The surface this binder covers is a stretch of β-sheet and its adjoining loops on an SbsA Ig-like domain-containing protein from an unclassified Alkalinema. It offers an exposed strand edge and a hydrophobic patch bordered by charged side chains. The 77-residue minibinder pairs its second strand with that edge and lays its first helix across the patch. Every structure and binding effect described here is computed rather than measured.

Target sequence: MVLVNKTLVWTFALTSLVGLVGPGLAQNQDQSIRITPSSSVETRTGTSASAQKDSSCAGFIPAQPNYEITFTEDLDRRFSVQGNPNTTLLVINSKGKKFCVQADSTSNGKAEIPGRWAKDTYRVFIGTRSQGQNPYKLTIEPVN

Starting binder: DDDDWYQLDLFDKDGKFLRRTEADDDNFVDILAYEAVDNYQKTGGKYKFIHNSPKISEEEFKKIIDKLLEKIKKLNQ

The two are predicted to dock like this:
């Protein structure tokens, strides 16, 4: 009885180690985004959870930034987020200064900011004015 | 002073509210101006600029807007 169980446990343990190695080697987190003058369209998808309420127009945001985005110099770029109808976009610069925008009332969950962004690293949160999960698509592209 | 605050409300040409943008640093004011100009180009709509900081007044913000519009007009000639 004990010898049979001991043998099965060891075989199972070896199988488990093989399975764990496979998934871990394939993971790539695209949390960091680098924007250069030659960068074209950058697109990311995900889901934001409502973990905290920010004092800005961003409302409910996740506990950690969805992205850290580095502009290697001053660049003209458009941020766009498509999410639920109450979607917000919060951008925080390296000095902790905040910029937020709410989804357009006519766009059914699209928030966008065309602008000239200074060279910096920005923490970007995708939030919502109403608490809940917010599946989203983020796009960063040259301003036309 | 680090407690500067700016708010931009954007409207379409019929006066319907579209969205709100907030910034707590005058380094973001050029981005607010881009948003106001972009909205005007796309919809013909206006903006409302609200602030609690003496660094950038409504009149100074309007000058930034007018400068951007003039640049666009020259590029389109």
């Amino acid at each position: 009885m004990v010898l049979v169980n001991k043998t099965l446990v060891w075989t199972f343990a070896l199988t488990s180690l093989v399975g764990l190695v496979g998934p871990g080697l394939a993971q790539n987190q695209d949390q960091s985004i680098r924007i250069t003058p030659s960068s074209s369209v950058e697109t990311r998808t995900g889901t934001s959870a409502s973990a905290q309420k920010d004092s800005s127009c961003a409302g409910f945001i996740p506990a950690q930034p969805n992205y850290e985005i580095t502009f290697t110099e001053d660049l003209d770029r458009r941020f766009s987020v498509q999410g639920n109808p109450n979607t917000t976009l919060l951008v925080i610069n390296s000095k902790g200064k905040k910029f937020c925008v709410q989804a357009d009332s006519t766009s059914n969950g699209k928030a966008e900011i065309p602008g000239r962004w200074a060279k910096d690293t920005y923490r970007v949160f995708i939030g919502t004015r109403s608490q809940g999960q917010n599946p989203y698509k983020l796009t960063i592209e040259p301003v036309n | 002073d680090d407690d500067d605050w700016y708010q931009l409300d954007l409207f379409d040409k019929d006066g319907k509210f579209l969205r709100r943008t907030e910034a707590d640093d005058d380094n973001f004011v050029d981005i607010l101006a881009y948003e106001a100009v972009d909205n005007y180009q796309k919809t013909g709509g206006k903006y409302k600029f609200i602030h609690n900081s003496p660094k950038i007044s409504e009149e100074e913000f309007k000058k930034i807007i007018d400068k951007l519009l003039e640049k666009i007009k020259k590029l389109n000639q």

All changes are to the binder. Each round begins from the working design, meaning the best one so far.

In round 1, binder Phe28 sits in a loop, resting against target Asn93, Lys97, Lys98 and Phe99. How does p.Phe28Ile affect the thermodynamic favourability of binding?

It is predicted to go down. Of those partners, isoleucine keeps only Phe99, and binder Asp38 also loses its salt bridge to target Arg78. A smaller, branched side chain probably cannot cover what the ring does.

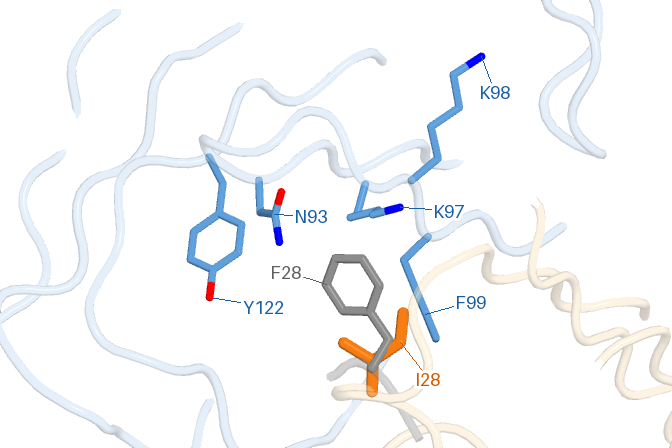
The p.Phe28Ile site, with the old side chain gray, the new one orange, and target residues including Lys97 and Phe99 blue. The close-ups each come from a single predicted structure, whose polar contacts are dashed; the text counts only contacts that most of the models share.

Round 2 concerns binder Phe17, a loop residue whose backbone hydrogen-bonds to target Ser105. Should p.Phe17Leu go into affinity maturation?

No; it seems to undermine predicted binding. Leucine makes no lasting contact, and neighbouring binder Leu18 loses its own hydrogen bonds to Ser105. The ring may help hold this stretch of backbone in place.

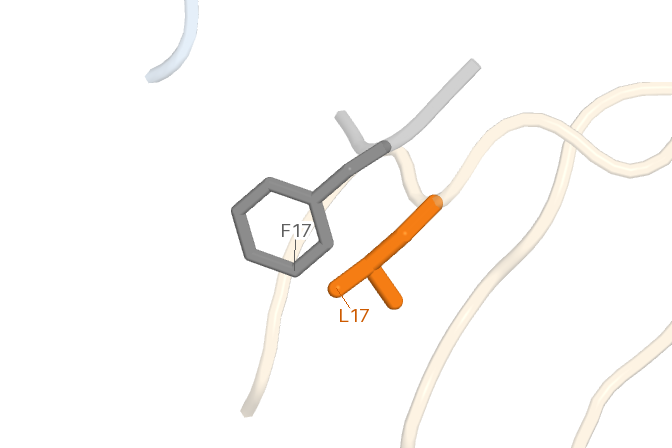
The p.Phe17Leu site, with no target residue close enough to draw.

In round 3, Lys46 on the binder's third strand has no regular partner on the target. Good or bad for binding: p.Lys46Tyr?

Good, by prediction, and the change enters the working design. Tyrosine finds no partner either, while binder Asp2 loses a salt bridge to target Lys97 and binder Leu18 a hydrogen bond to target Ser105. The contacts do not explain the gain, though tyrosine generally suits β-strands.

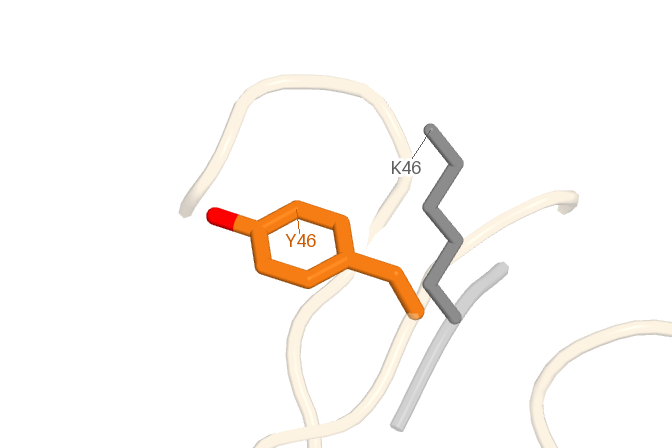
The p.Lys46Tyr site, with no target residue near enough to show.

Round 4 combines p.Glu22Lys, p.Phe28Ile and p.Lys62Glu. Binder Glu22, on the pairing strand, touches and hydrogen-bonds to target Cys57 and Cys100. Binder Phe28 lies around target Phe99, while Lys62 on the second helix has no stable contact. Would these changes be expected to raise or lower binding?

Lower it, most likely, and by a lot. No reliable bound arrangement emerges, so there are no new contacts to read. Ile28 is already unfavourable alone, but the share of the other changes is unknown.

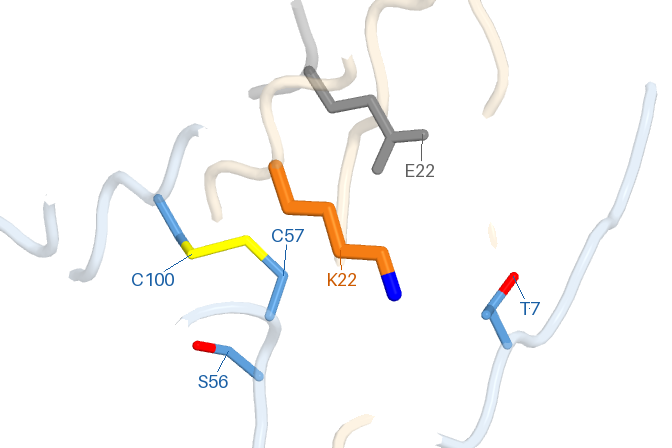
The p.Glu22Lys site with target Thr7, Ser56, Cys57 and Cys100.

Round 5 brings p.Lys16Arg, p.Leu18Asp and p.Asp24Lys. The binder's loop residue Lys16 grazes target Ser105 and Thr106, its strand residue Leu18 meets target Asp104 and Ser105, and its loop residue Asp24 lies against target Lys97 and Lys98. If the budget covers only improvements, does this variant qualify?

It doesn't; predicted binding goes down. Arg16 makes no stable contact, Asp18 hydrogen-bonds to Ser105 but sits beside the negative Asp104, and Lys24 keeps only its backbone bond to Lys98. Like-charge repulsion is plausible at either of the latter sites.

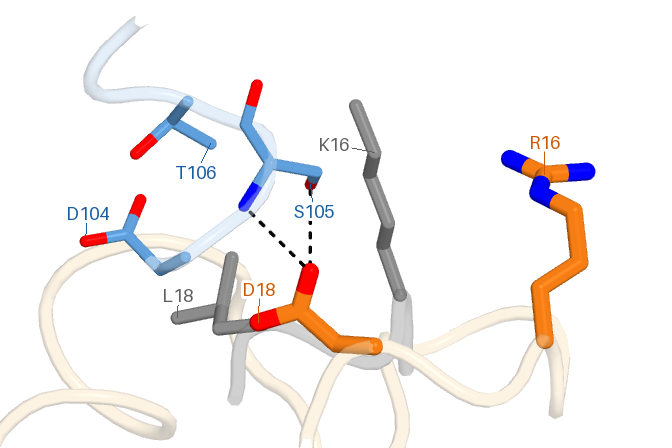
The p.Leu18Asp and p.Lys16Arg sites with target Asp104, Ser105 and Thr106.

In round 6, Leu32 on the binder's first helix leans on target Phe99. Would p.Leu32Ile strengthen the grip?

No, it weakens the modelled grip. Isoleucine still reaches Phe99, but binder Asp38 comes away from target Pro114. Branching next to the backbone suits helices less well and may shift how this one sits.

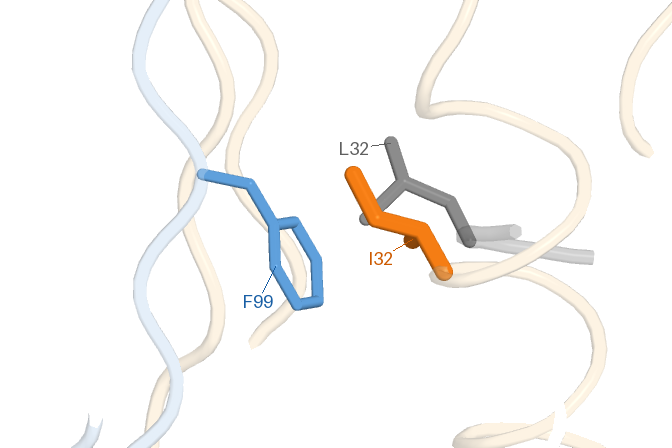
The p.Leu32Ile site with target Phe99.

Round 7 turns to Ala23, on the binder's pairing strand and touching target Phe99. What does p.Ala23Arg do to the favourability of binding?

It is predicted to fall sharply. The binder can no longer be placed on the target with confidence. A long, charged side chain probably does not fit where a methyl group meets the ring.

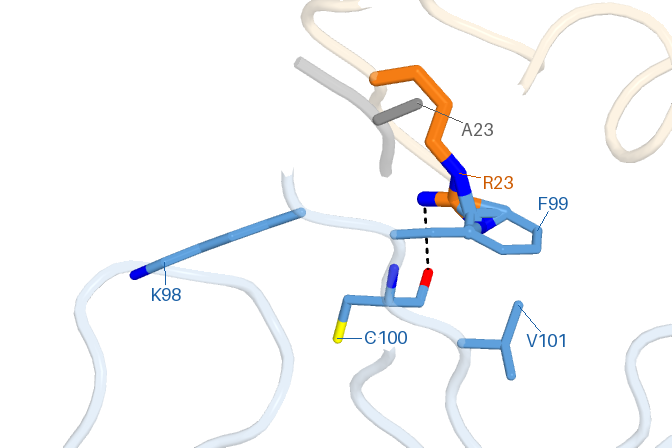
The p.Ala23Arg site with target Lys98, Phe99, Cys100 and Val101.

Round 8 returns to binder Leu32, against target Phe99. Does p.Leu32Val belong in affinity maturation?

No; computed binding suffers. Valine still touches Phe99, but binder Ala23 no longer does, and binder Asp38 again leaves target Pro114. Valine and isoleucine are both β-branched, which suggests that leucine's shape matters as well as its hydrophobicity.

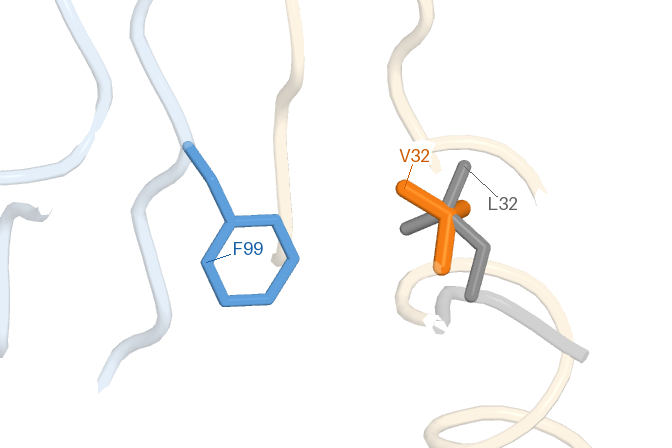
The p.Leu32Val site with target Phe99.

Round 9 makes p.Arg19Thr, p.Glu22Met and p.Asp38Trp. On the binder's strand, Arg19 forms a salt bridge with target Asp104, and Glu22 meets target Cys57 and Cys100. On its helix, Asp38 pairs with target Arg78 and touches Pro114. Good or bad for binding?

Very bad, by prediction. Thr19 hydrogen-bonds to the backbone of target Gln102, Met22 loses the hydrogen bond to Cys57, and Trp38 rests on target Glu112. Both salt bridges vanish, as does one between binder Lys42 and Glu112. Lost charge pairing is a likely cause, though no single change can be blamed.

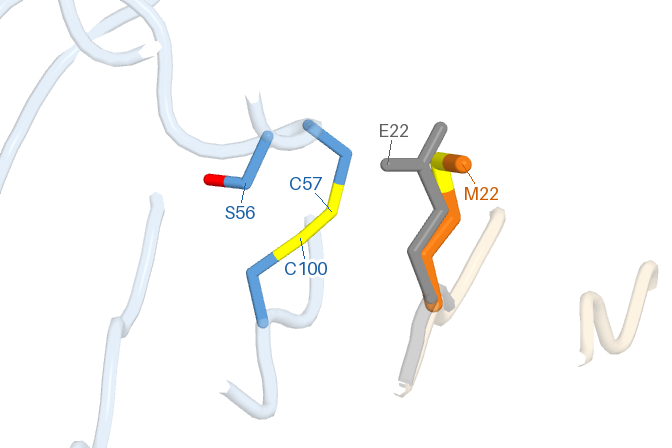
The p.Glu22Met site with target Ser56, Cys57 and Cys100.

Round 10 revisits binder Phe28, among target Asn93, Lys97, Lys98 and Phe99. Relative to the working design, would p.Phe28Tyr raise or lower binding?

Neither; predicted binding is about the same, and phenylalanine stays. Tyrosine gives up Asn93, keeps the other partners and hydrogen-bonds to the Lys97 backbone. Set beside isoleucine, this suggests that the aromatic ring is what counts.

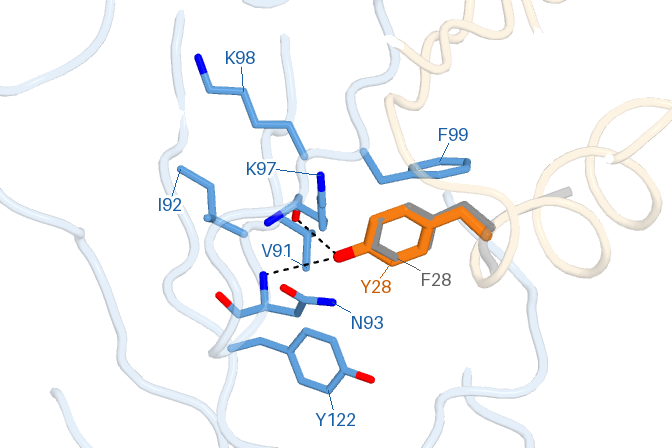
The p.Phe28Tyr site with target residues including Asn93, Lys97 and Phe99.

In round 11, Lys42 on the binder's first helix pairs with target Glu112 but also lies near the target's positive Arg78. Does p.Lys42Tyr earn a place in a budget reserved for improvements?

It doesn't; computed binding drops steeply. Tyrosine makes no lasting contact, and binder Asp38 parts from target Pro114. In this design, losing the salt bridge may cost more than any relief from repulsion returns.

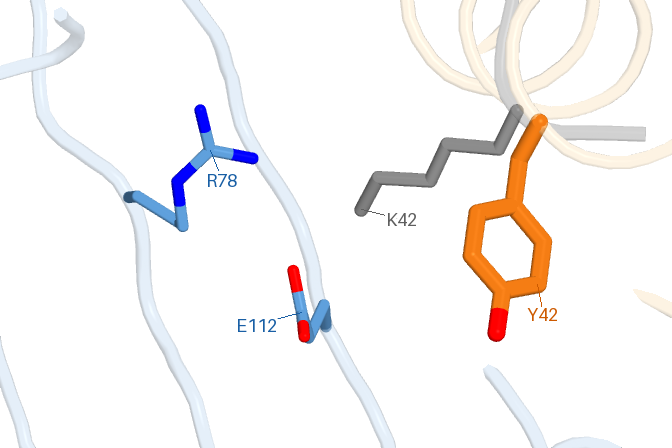
The p.Lys42Tyr site with target Arg78 and Glu112.

Round 12 isolates binder Asp38, which forms a salt bridge with target Arg78 and touches Pro114. Would p.Asp38Met tighten the binder's hold?

No, the predicted hold weakens. Methionine keeps neither contact, presumably because an uncharged side chain cannot replace the attraction to arginine.

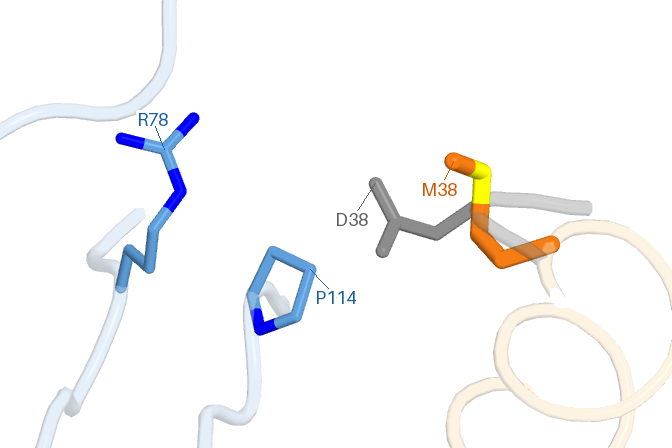
The p.Asp38Met site with target Arg78 and Pro114.

Round 13 joins p.Lys16Asn, p.Arg19Trp and p.Glu35Leu. Binder Lys16 skims target Ser105 and Thr106, and binder Arg19 pairs with target Asp104. Glu35, on the binder's first helix, brushes target Phe99, Val101, Glu112, Ile113 and Pro114. How is the favourability of binding affected?

It goes far down in the prediction. Asn16 has no stable partner, Trp19 touches Asp104 without a salt bridge, and Leu35 settles against Ile113 and Pro114. Arg19 is replaced in round 9 too, hinting that its charge matters, but neither round isolates it.

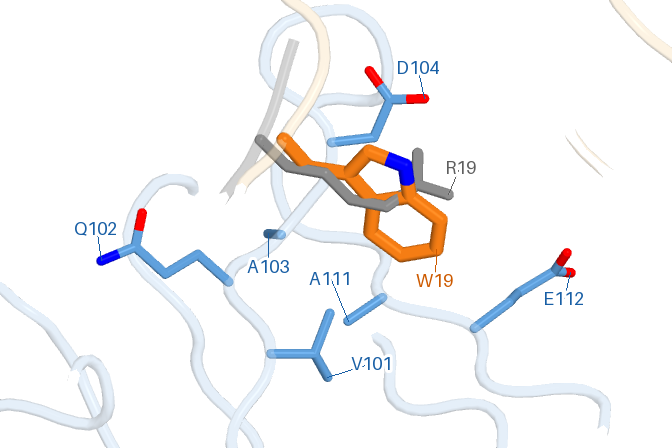
The p.Arg19Trp site with target residues including Gln102, Asp104 and Glu112.

Round 14 introduces p.Asp24Ser, p.Asn27Asp and p.Tyr34Arg. In the binder's loop, Asp24 contacts target Lys97 and Lys98, while Asn27 has no regular partner. On its helix, Tyr34 lies over target Pro114 and Gly115. Should this set go into affinity maturation?

Yes; it seems to boost predicted binding, and all three changes join the working design. Ser24 preserves the hydrogen bonds to Lys98, Asp27 gains a salt bridge with target Lys95, and Arg34 still touches Pro114. The new charge pair is a plausible contributor, but the credit belongs to the set.

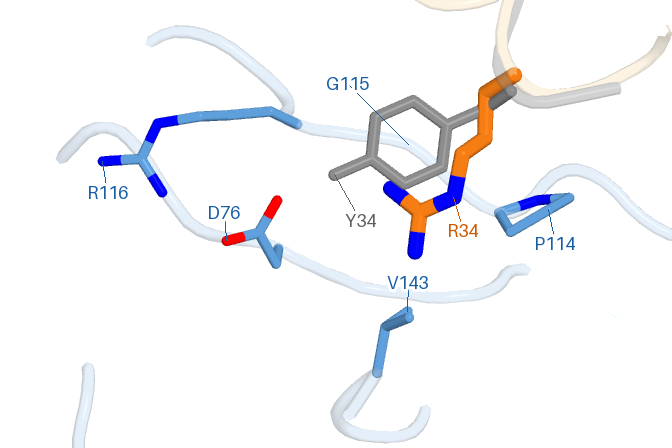
The p.Tyr34Arg site with target residues including Asp76, Pro114 and Gly115.

Round 15 comes back to binder Ala23, beside target Phe99. Is p.Ala23Ile good or bad for binding?

Bad, with a large predicted loss. Isoleucine touches Phe99, but binder Leu32 loses that contact, binder Leu18 leaves target Asp104, and binder Lys42 separates from target Glu112. Since a charged and a hydrophobic replacement both fare so poorly, size is the likely problem.

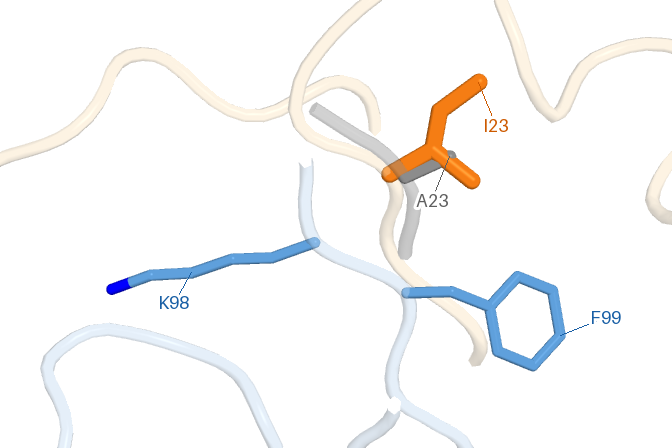
The p.Ala23Ile site with target Lys98 and Phe99.

In round 16, binder Glu35 is only lightly in touch with the target patch around Phe99, Glu112 and Pro114. Would p.Glu35Gln be expected to raise or lower binding?

Raise it, most likely, and the working design takes it up. Glutamine hydrogen-bonds to the Glu112 backbone, and binder Phe28 now reaches target Tyr122. The amide probably helps by supplying a hydrogen-bond donor and removing charge from a largely hydrophobic spot. The gain comes even though binder Lys42 loses its salt bridge and binder Arg34 nears the like-charged target Arg78.

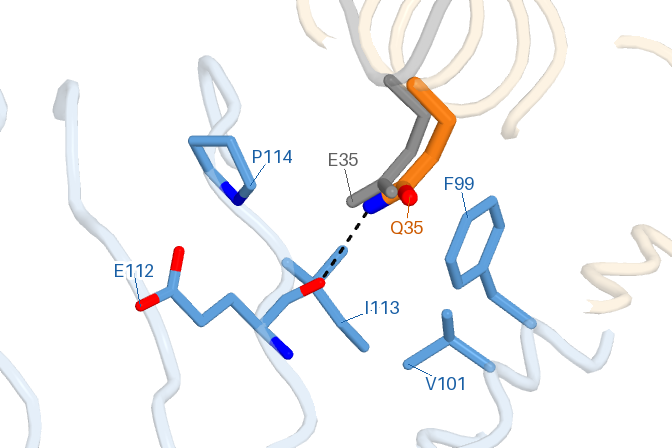
The p.Glu35Gln site with target residues including Phe99, Glu112 and Pro114.

Round 17 applies p.Phe28Tyr, p.Arg34Gln and p.Gln35Met. Binder Phe28 nestles among target residues including Phe99, Trp117 and Tyr122. Binder Arg34 touches target Pro114, and binder Gln35 bonds to the backbone of target Glu112. With funds only for better binders, does this variant qualify?

It doesn't; modelled binding declines. Tyr28 bonds to the backbone of target Lys97 but loses Asn93, Trp117 and Tyr122. Gln34 has no stable contact, and Met35 trades the hydrogen bond for packing against target Phe99, Val101 and Pro114. Any of these losses may contribute.

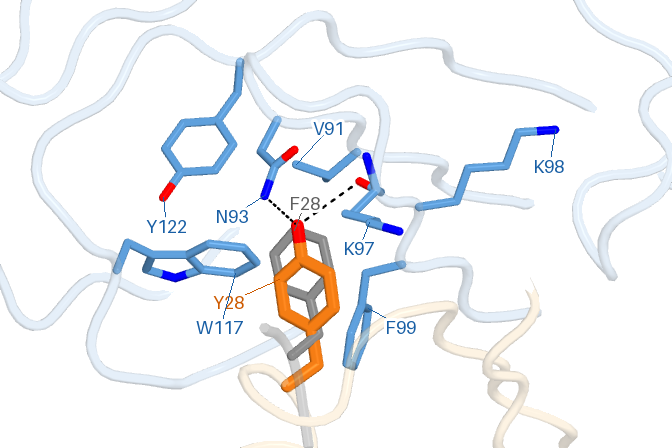
The p.Phe28Tyr site with target residues including Phe99, Trp117 and Tyr122.

In round 18, the binder's loop residue Asp25 rests against target Lys97. Would p.Asp25Gln strengthen the grip?

No, predicted binding stays roughly where it was, and aspartate is kept. Glutamine lets go of Lys97, suggesting that this contact contributes little.

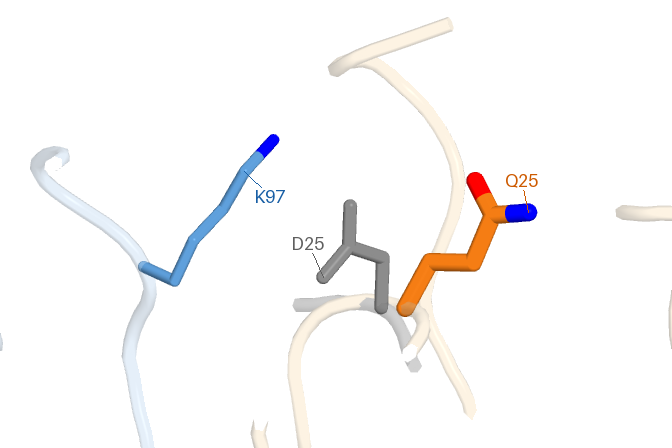
The p.Asp25Gln site with target Lys97.

The best design overall is the one from round 16, carrying p.Asp24Ser, p.Asn27Asp, p.Tyr34Arg, p.Glu35Gln and p.Lys46Tyr. It is predicted to bind far better than the start, and its interface is modelled with confidence.

Final binder: DDDDWYQLDLFDKDGKFLRRTEASDDDFVDILARQAVDNYQKTGGYYKFIHNSPKISEEEFKKIIDKLLEKIKKLNQ

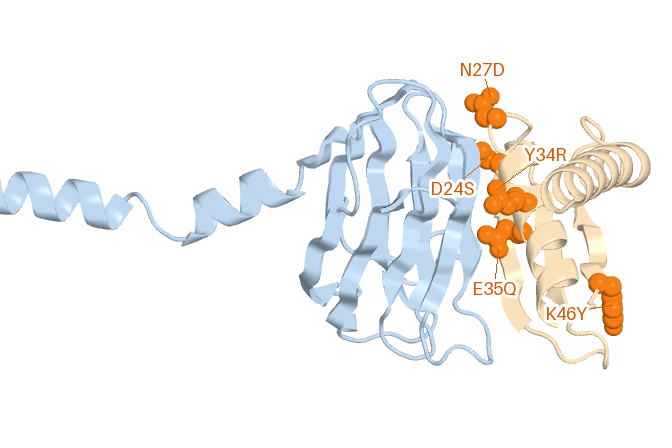
The whole final complex, with the target pale blue, the binder pale orange, and side chains that differ from the start as orange spheres.

Against this target, the predictions favour a binder strand whose backbone pairs with the exposed edge, with binder Leu18, Arg20, Glu22 and Ser24 bonding to target Ser105, Gln102, Cys100 and Lys98 respectively. Phenylalanine at binder position 17 appears to support one end of that pairing.

They also favour a close fit around target Phe99, supplied by binder Ala23, Phe28, Ile31 and Leu32. Position 23 does best small, position 28 aromatic, and position 32 as leucine. Nearby, position 35 benefits from a neutral amide that can bond to the target backbone. Away from the interface, tyrosine at position 46 helps for reasons the contacts do not reveal.

At the rim, the favoured design pairs binder Arg19 with target Asp104 and binder Asp27 with target Lys95, though neither position is tested alone. Binder Asp38 and Lys42 outperform their uncharged replacements, yet neither holds a stable contact in the final model, so salt bridges may not be their whole role. The predictions argue against bulk at binder position 23, β-branching at 32, loss of the ring at 17 or 28, and hydrophobic replacements for the charges at 38 and 42.